Interviewer: What is the target?

Designer: A site-specific integrase from an unclassified Flavobacterium, or possibly one domain of it. Such enzymes cut and rejoin DNA at particular sequences.

Interviewer: And the site?

Designer: A largely helical surface of the target. Greasy residues, I54, I58, I59, I71, I75 and L78, lie among polar ones such as N68, T69 and N72, with Y51 at one side and basic R55, K79 and K83 close by. The structures and the verdicts on binding here are all computed; nothing has been measured.

Interviewer: Here are the two chains we begin with.
The target: MTNYLKKFQDYLQLERNYSSHTVLAYSKDLLFFQSHLAKHFEEDNLLNVNYNQIRSWIIFLSENEISNTSINRKIASLKAFYKYLLKSKQID
The starting binder, 87 residues: MLTEEEVARIKREGAEFIERSGKDPSEALRKLREILERDPSARAFAFATLLSIAERTDDEGLAEEVGRMLAALAKEMPDEEFAYFLR

Structure prediction before any mutation:
Amino acid sequence: MTNYLKKFQDYLQLERNYSSHTVLAYSKDLLFFQSHLAKHFEEDNLLNVNYNQIRSWIIFLSENEISNTSINRKIASLKAFYKYLLKSKQID
Amino acid sequence: MLTEEEVARIKREGAEFIERSGKDPSEALRKLREILERDPSARAFAFATLLSIAERTDDEGLAEEVGRMLAALAKEMPDEEFAYFLR
Repeated sequence: MTNYLKKFQDYLQLERNYSSHTVLAYSKDLLFFQSHLAKHFEEDNLLNVNYNQIRSWIIFLSENEISNTSINRKIASLKAFYKYLLKSKQID
Repeated sequence: MLTEEEVARIKREGAEFIERSGKDPSEALRKLREILERDPSARAFAFATLLSIAERTDDEGLAEEVGRMLAALAKEMPDEEFAYFLR
């Protein structure tokens, strides 16, 4: 578990009052996304992600029989994570 | 090219669109499909509105349809539009 993911979990739990279940679900979504980046873009640092890689992720999910309800949650976790990174000035 | 302010306005318009549909996400989705069929340039408005619907619904059938539409629109959108709506 990378340091920025641990801090994101703390942020969700302590500042946003998300349930432990939701925090775990978001964390699993981000780890799955990280695996996609490593496999298809040779990148595993979530701070170095561009929007084309996120688009590739959404398309990949829709093409690989991932349920659309799961896709919606995965989009939500990405939005929450990158919004957090922007707010905490860890990315531009 | 859309600005950050224009994206914020489009997001507010999507939320208002849902309110005008009686806070019924199914009705909002049905009307949104009709708008997009008539006017393909409404894809930015559709994407923003679908994101708002996805955040507000627990209905699995509705969420399934929304996710399908989001993925299709994401495939078509220019990188700059996509980036602004995810920020």

Designer: The binder meets the target mainly through its helices 3, 4 and 5. On helix 5, F82 lies against target Y51, I54, R55 and I58, while D79 forms a salt bridge with R55. On helix 4, L70 covers I75, K75 rests on I59, and A63 and E64 sit by T69, N72 and N68.

Interviewer: Take F85→V first. What does F85 do?

Designer: It sits on helix 5, where its backbone hydrogen-bonds to target K79. The edit is predicted to be tolerated, with no real change, so the starting design remains the running best. V85 has no steady contact of its own, but binder L51 now reaches I75 and A74 reaches I58. Those gains may offset what is lost at K79, where L86 also lets go.

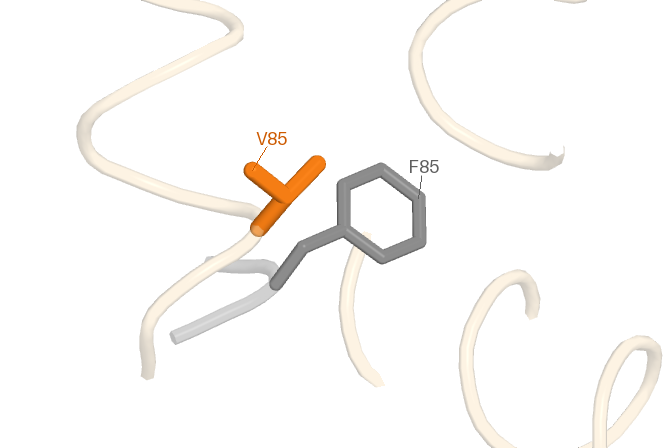
Close-up of F85→V, with the old side chain gray and the new one orange; no target residue, which would be blue, is close enough to be drawn. In every panel, a dashed line is a polar contact in that particular model; some don't hold up in repeat predictions, and the text doesn't count them.

Interviewer: Next is M77→K, in the loop before helix 5. What is M77 touching?

Designer: Its backbone hydrogen-bonds to target R55. With lysine there, predicted affinity decreases, and the edit is dropped. The model doesn't settle on a placement for this design, so its contacts can't be read. A likely reason is charge: lysine brings a second positive group close to R55.

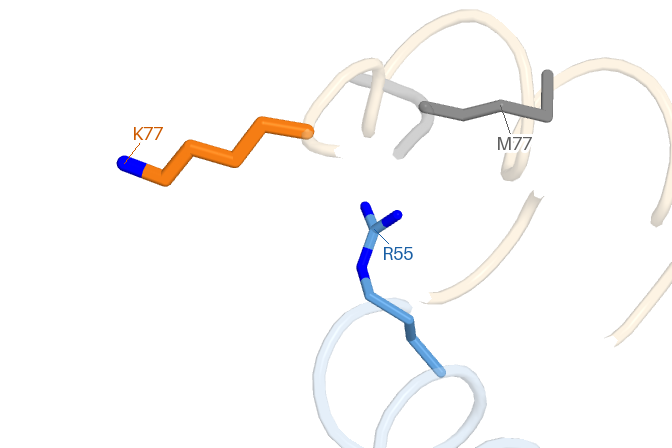
Close-up of M77→K, with the variant laid onto the earlier design's pose and target R55 drawn.

Interviewer: Now three edits together, A44→E/A63→R/D79→E. What do the old residues contribute?

Designer: A44 has no steady contact. A63 touches T69, and its backbone hydrogen-bonds to N72. D79 holds the salt bridge with R55. The combined predicted effect is negative, and the starting design stays in place. Again the binding pose is uncertain. Arginine is far larger than alanine and may not fit at 63, but the three edits came together, so the blame can't be assigned.

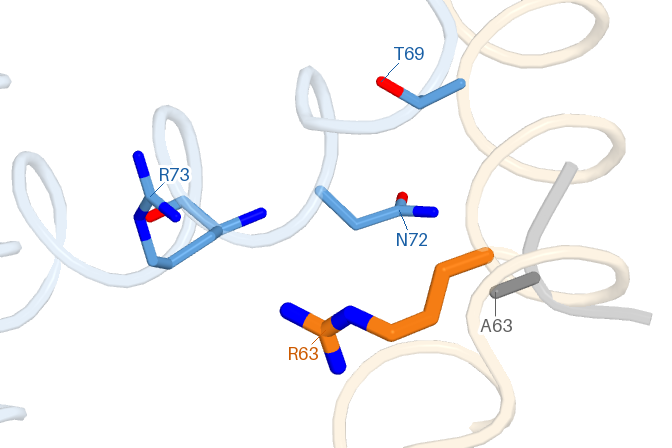
Close-up of A63→R, with target T69, N72 and R73 drawn.

Interviewer: What about E64→T, on helix 4 beside N68?

Designer: E64 rests against N68, and so does its replacement. The edit is predicted to be harmless, about level with the running best, which doesn't change. Threonine is smaller and uncharged but still polar, which probably suffices beside a polar asparagine.

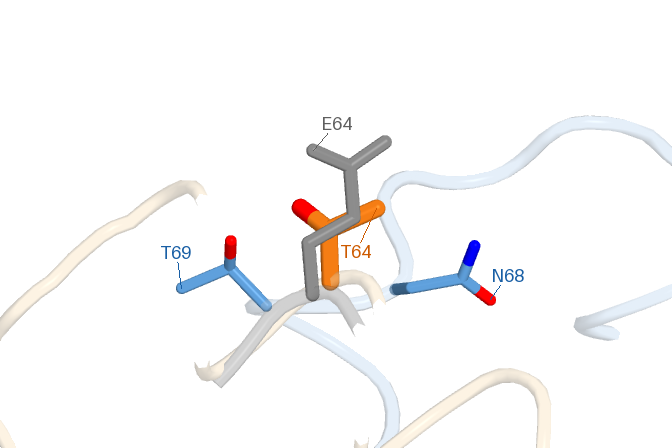
Close-up of E64→T, with target N68 and T69 drawn.

Interviewer: The following design carries A54→K/E55→Q/G67→T. Where do those residues sit?

Designer: A54 and E55 are on helix 3, G67 on helix 4. A54 lies against N72, E55 makes only slight contact with K79, and G67 grazes N68 and N72. Together the edits are predicted to be damaging, and they are not kept. The model gives no dependable pose. Two small residues become larger ones and a negative charge near K79 disappears; either could contribute, and this design can't separate them.

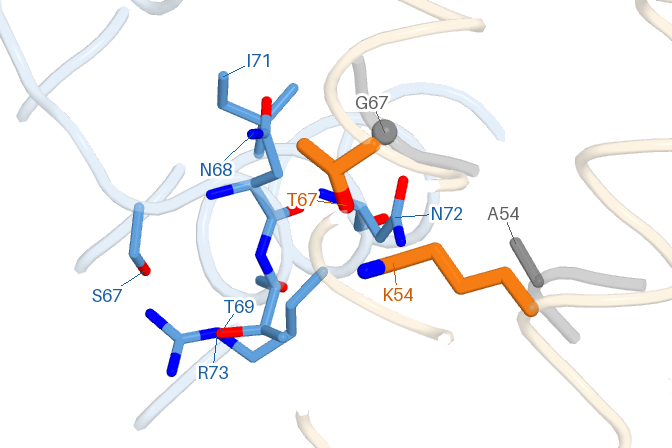
Close-up of A54→K/G67→T, with the variant laid onto the earlier design's pose and target S67, N68, T69, I71, N72 and R73 drawn.

Interviewer: A71→V is a single edit on helix 4. What does the alanine do?

Designer: Very little: it has marginal contact with I58 and S62. With valine, predicted affinity increases by a large margin, and this design becomes the running best. V71 now sits firmly against S62 and I71. Elsewhere L51 and F85 both reach I75, and A74 reaches I58, though L86 leaves K79. The extra greasy bulk probably fills space that alanine leaves open.

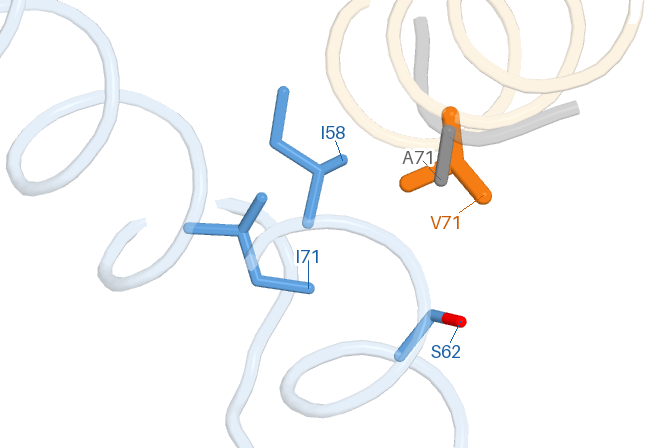
Close-up of A71→V, with target I58, S62 and I71 drawn.

Interviewer: From there, V71→L/D79→E/L86→V. What is at stake?

Designer: V71's contacts with S62 and I71, D79's salt bridge with R55, and L86's contacts with Y51 and Y82. Predicted affinity is far lower, so the A71→V design is still the one to beat. No trustworthy pose comes with it. Leucine may be too large at 71 and valine too short at 86, while glutamate keeps the charge of D79 on a longer side chain. Which of these matters is unresolved.

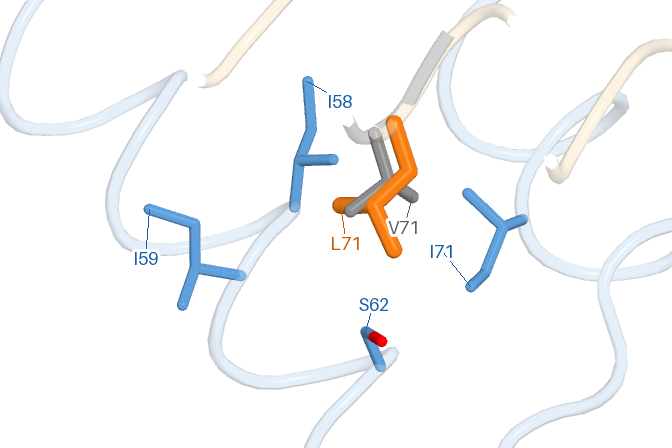
Close-up of V71→L, with target I58, I59, S62 and I71 drawn.

Interviewer: F82→L replaces the phenylalanine that touches Y51, I54, R55 and I58. How does that go?

Designer: It makes no clear difference to predicted affinity, and the running best is unchanged. L82 keeps only R55. A63 gains contact with T69, but L51 and F85 lose I75, and F85 also loses K79. On contacts alone one would expect a loss, so they don't explain the level result.

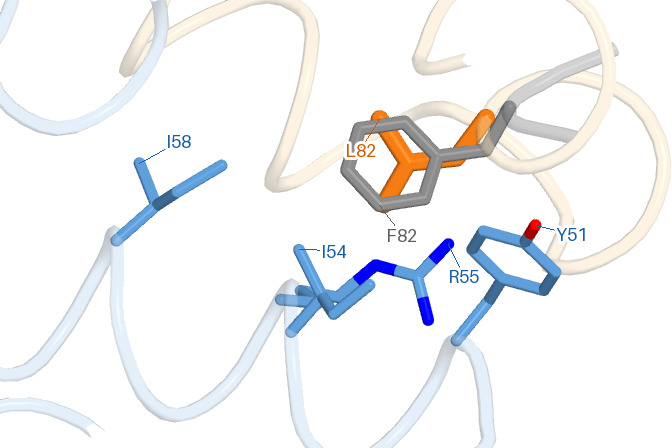
Close-up of F82→L, with target Y51, I54, R55 and I58 drawn.

Interviewer: And L70→A, on helix 4 against I75?

Designer: This one is predicted to be severely harmful, and it is discarded. The model no longer places the binder with confidence. Alanine is still greasy but much smaller, so it probably can't cover I75 as leucine does.

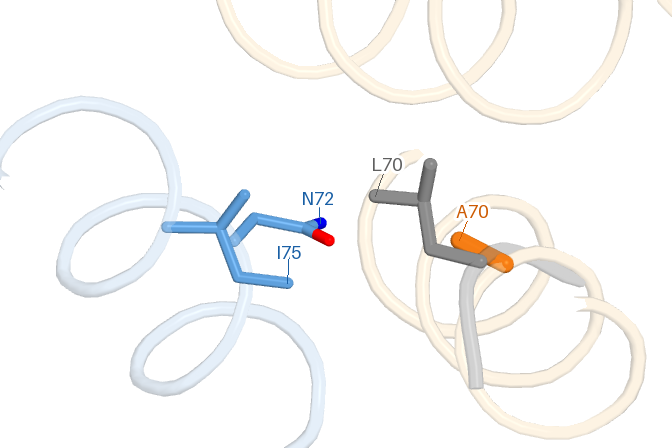
Close-up of L70→A, with target N72 and I75 drawn.

Interviewer: Back to position 64, now with E64→K. What does the glutamate hold in the running best?

Designer: N68, through a backbone hydrogen bond, a further hydrogen bond and direct packing. The predicted effect of lysine is negative, and glutamate stays. K64 keeps only a faint touch on N68. Threonine is tolerated here, so the negative charge doesn't seem essential; a long, positive side chain appears to be the poorer match.

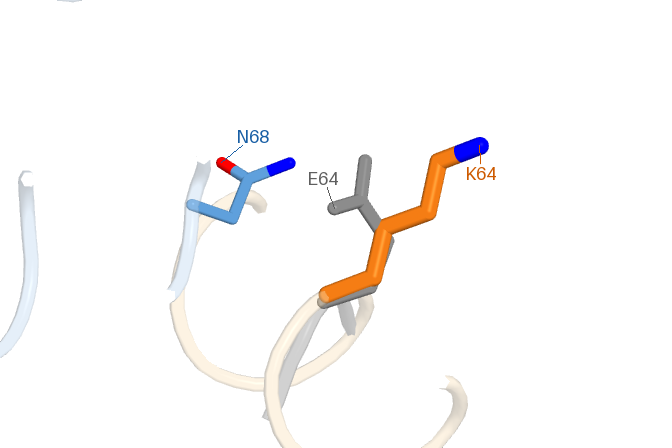
Close-up of E64→K, with target N68 drawn.

Interviewer: L86→M swaps one greasy residue for another near the end of helix 5. L86 touches Y51 and Y82. What follows?

Designer: Predicted affinity holds steady, and the edit isn't carried forward. M86 turns to I54, I75 and L78, and G67's backbone gains a hydrogen bond to N72. Against that, F85 loses I75 and K79, and binder K11 comes near K79, positive beside positive. The gains and losses plausibly cancel.

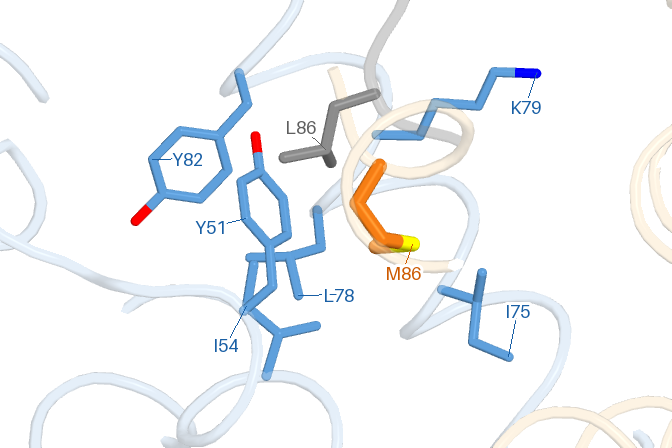
Close-up of L86→M, with target Y51, I54, I75, L78, K79 and Y82 drawn.

Interviewer: A63→G removes a side chain on helix 4. In the running best, what does A63 offer?

Designer: A backbone hydrogen bond to N72. The edit is predicted to be helpful, a plain gain, and the design with G63 takes over as the running best. That bond survives, since it never depended on the side chain, and the backbone of G67 adds another to N72. Less bulk at 63 may allow a closer approach.

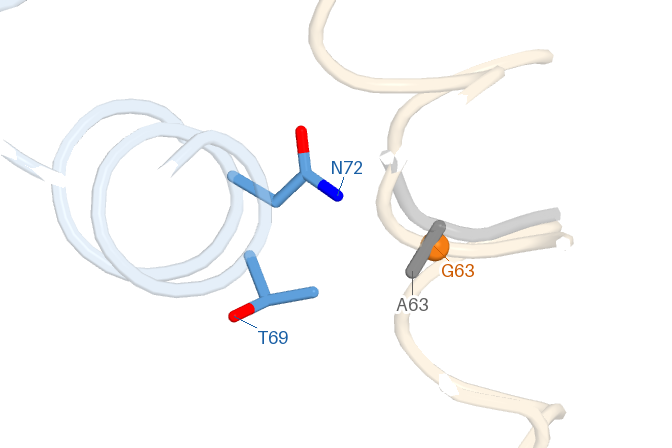
Close-up of A63→G, with target T69 and N72 drawn.

Interviewer: Now three helix 5 edits at once, F82→L/F85→V/L86→F. What are the old contacts?

Designer: F82 covers Y51, I54, R55 and I58. F85 touches I54, I75, L78 and K79, with its backbone bonded to K79. L86 meets I54 and Y82. Predicted affinity is higher, and all three edits are carried forward. L82 keeps Y51 and R55, V85 keeps the backbone bond, and F86 spreads over I54, L78 and K79. F82→L and F85→V each look neutral alone in earlier designs, which hints at the new aromatic ring at 86, but L86→F is never tested by itself.

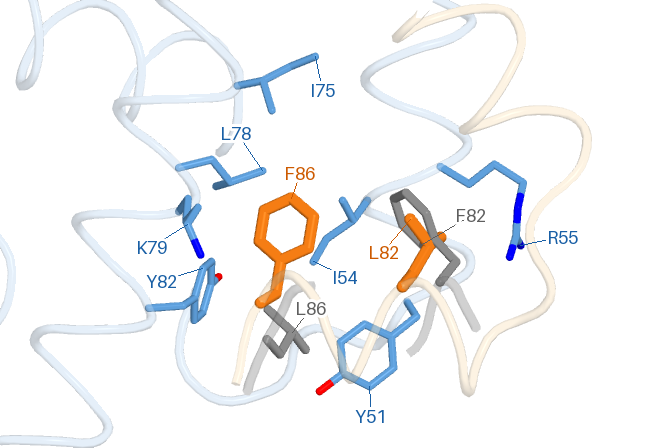
Close-up of L86→F/F82→L, with target Y51, I54, R55, I75, L78, K79 and Y82 drawn.

Interviewer: L62→V/G63→S/A72→E is all on helix 4. Do those residues touch the target?

Designer: Only G63, through its backbone bond to N72. Predicted affinity is essentially unchanged, and the running best stands. S63 keeps the bond, and positions 62 and 72 still have no steady contact. With the interface so little altered, a level result is unsurprising.

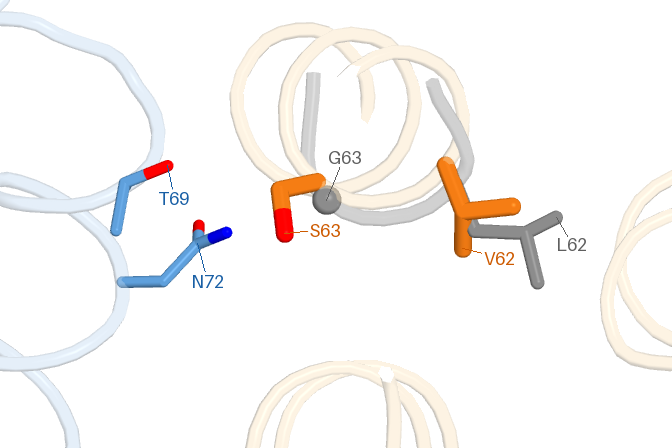
Close-up of G63→S/L62→V, with target T69 and N72 drawn.

Interviewer: Then V66→S/K75→M/F86→L. What do those three do beforehand?

Designer: V66 brushes N72, K75 lies on I59, and F86 covers I54, L78 and K79. The trio is predicted to be strongly damaging and goes no further. S66 gains a hydrogen bond to N72 and M75 stays on I59, but L86 swaps L78 and K79 for Y51. The backbone bonds from E64 to N68 and from V85 to K79 also vanish. Losing the larger aromatic side chain may contribute, though the contacts don't fully account for so big a drop.

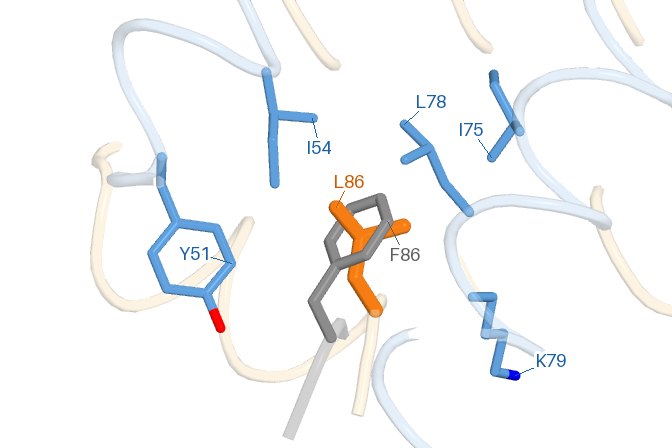
Close-up of F86→L, with target Y51, I54, I75, L78 and K79 drawn.

Interviewer: L62→V/G63→S returns, this time with L2→P near the start of the chain. Any contacts at 2?

Designer: None that are steady, nor at 62; G63 has its backbone bond to N72. This time the predicted effect is positive, and the design becomes the running best. S63 keeps the bond and touches T69, V66 settles on N72, and V85 packs against K79 in place of its backbone bond. K11 now lies near K83, an unhelpful pairing of like charges. The same pair at 62 and 63 is neutral alongside A72→E, so the gain may owe something to P2 or to the absence of E72. The contacts don't decide it.

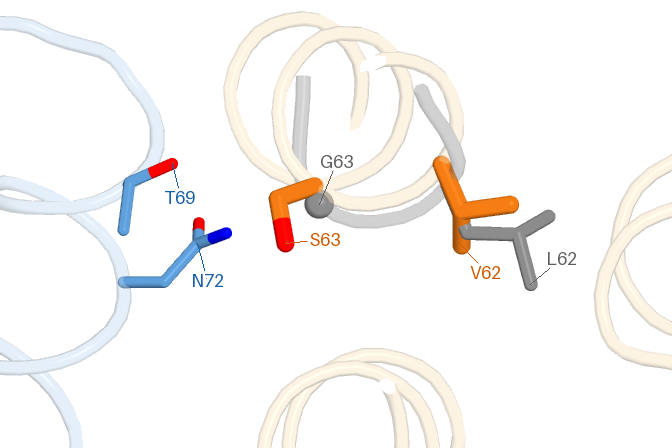
Close-up of G63→S/L62→V, with target T69 and N72 drawn.

Interviewer: And L51→F, on helix 3, where leucine touches I75 and K79?

Designer: Predicted affinity falls sharply, and leucine is retained. F51 actually touches more, adding A76 to I75 and K79. But A54 loses N72, and the backbone of E64 loses its bond to N68. The bigger ring may fit only at its neighbors' expense.

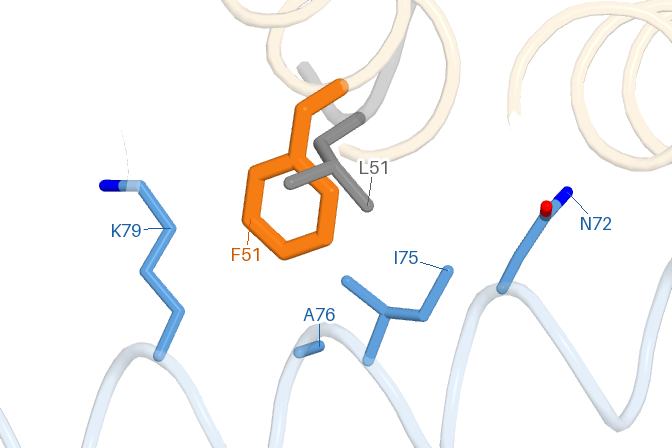
Close-up of L51→F, with target N72, I75, A76 and K79 drawn.

Interviewer: So which design comes out on top?

Designer: The one completed by L2→P/L62→V/G63→S. It also carries A71→V and F82→L/F85→V/L86→F, and its predicted affinity is far higher than the starting design's.
Its sequence: MPTEEEVARIKREGAEFIERSGKDPSEALRKLREILERDPSARAFAFATLLSIAERTDDEGVSEEVGRMLVALAKEMPDEELAYVFR

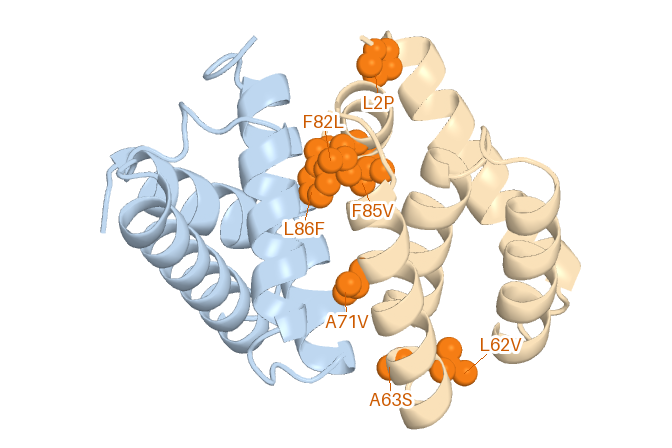
The whole final complex, with the target pale blue, the binder pale orange, and the side chains that differ from the start shown as orange spheres.

Interviewer: What does this target want from a binder?

Designer: The predictions favor greasy side chains of the right size over its greasy patch. L70 on I75 is the clearest case, since cutting it to alanine is costly. Valine suits 71 better than alanine; leucine there appears only in a failed combination. Leucine suits 51, and phenylalanine doesn't.

On helix 5, positions 82 and 85 are forgiving: phenylalanine can become leucine at 82 or valine at 85 without clear loss. Position 86 accepts leucine or methionine, and phenylalanine arrives there with a predicted gain, though never alone.

Beside N68, T69 and N72, the binder does well with a small residue at 63, where alanine, glycine and serine all serve, and with glutamate or threonine at 64. A54 and G67 also look best kept small, on the weaker evidence of one combined design.

Near R55, D79's salt bridge seems worth keeping: both designs that lengthen it to glutamate do worse, though each carries other edits. The backbone bond at 77 matters too.

What to avoid is mainly added positive charge facing this basic surface. Lysine is predicted to be harmful at both 64 and 77, and K11 near K83 remains a possible weak point in the final design. Also avoid oversized side chains in tight places, and don't judge an edit by its contact list alone: F51 touches more of the target, yet is predicted to bind far less well.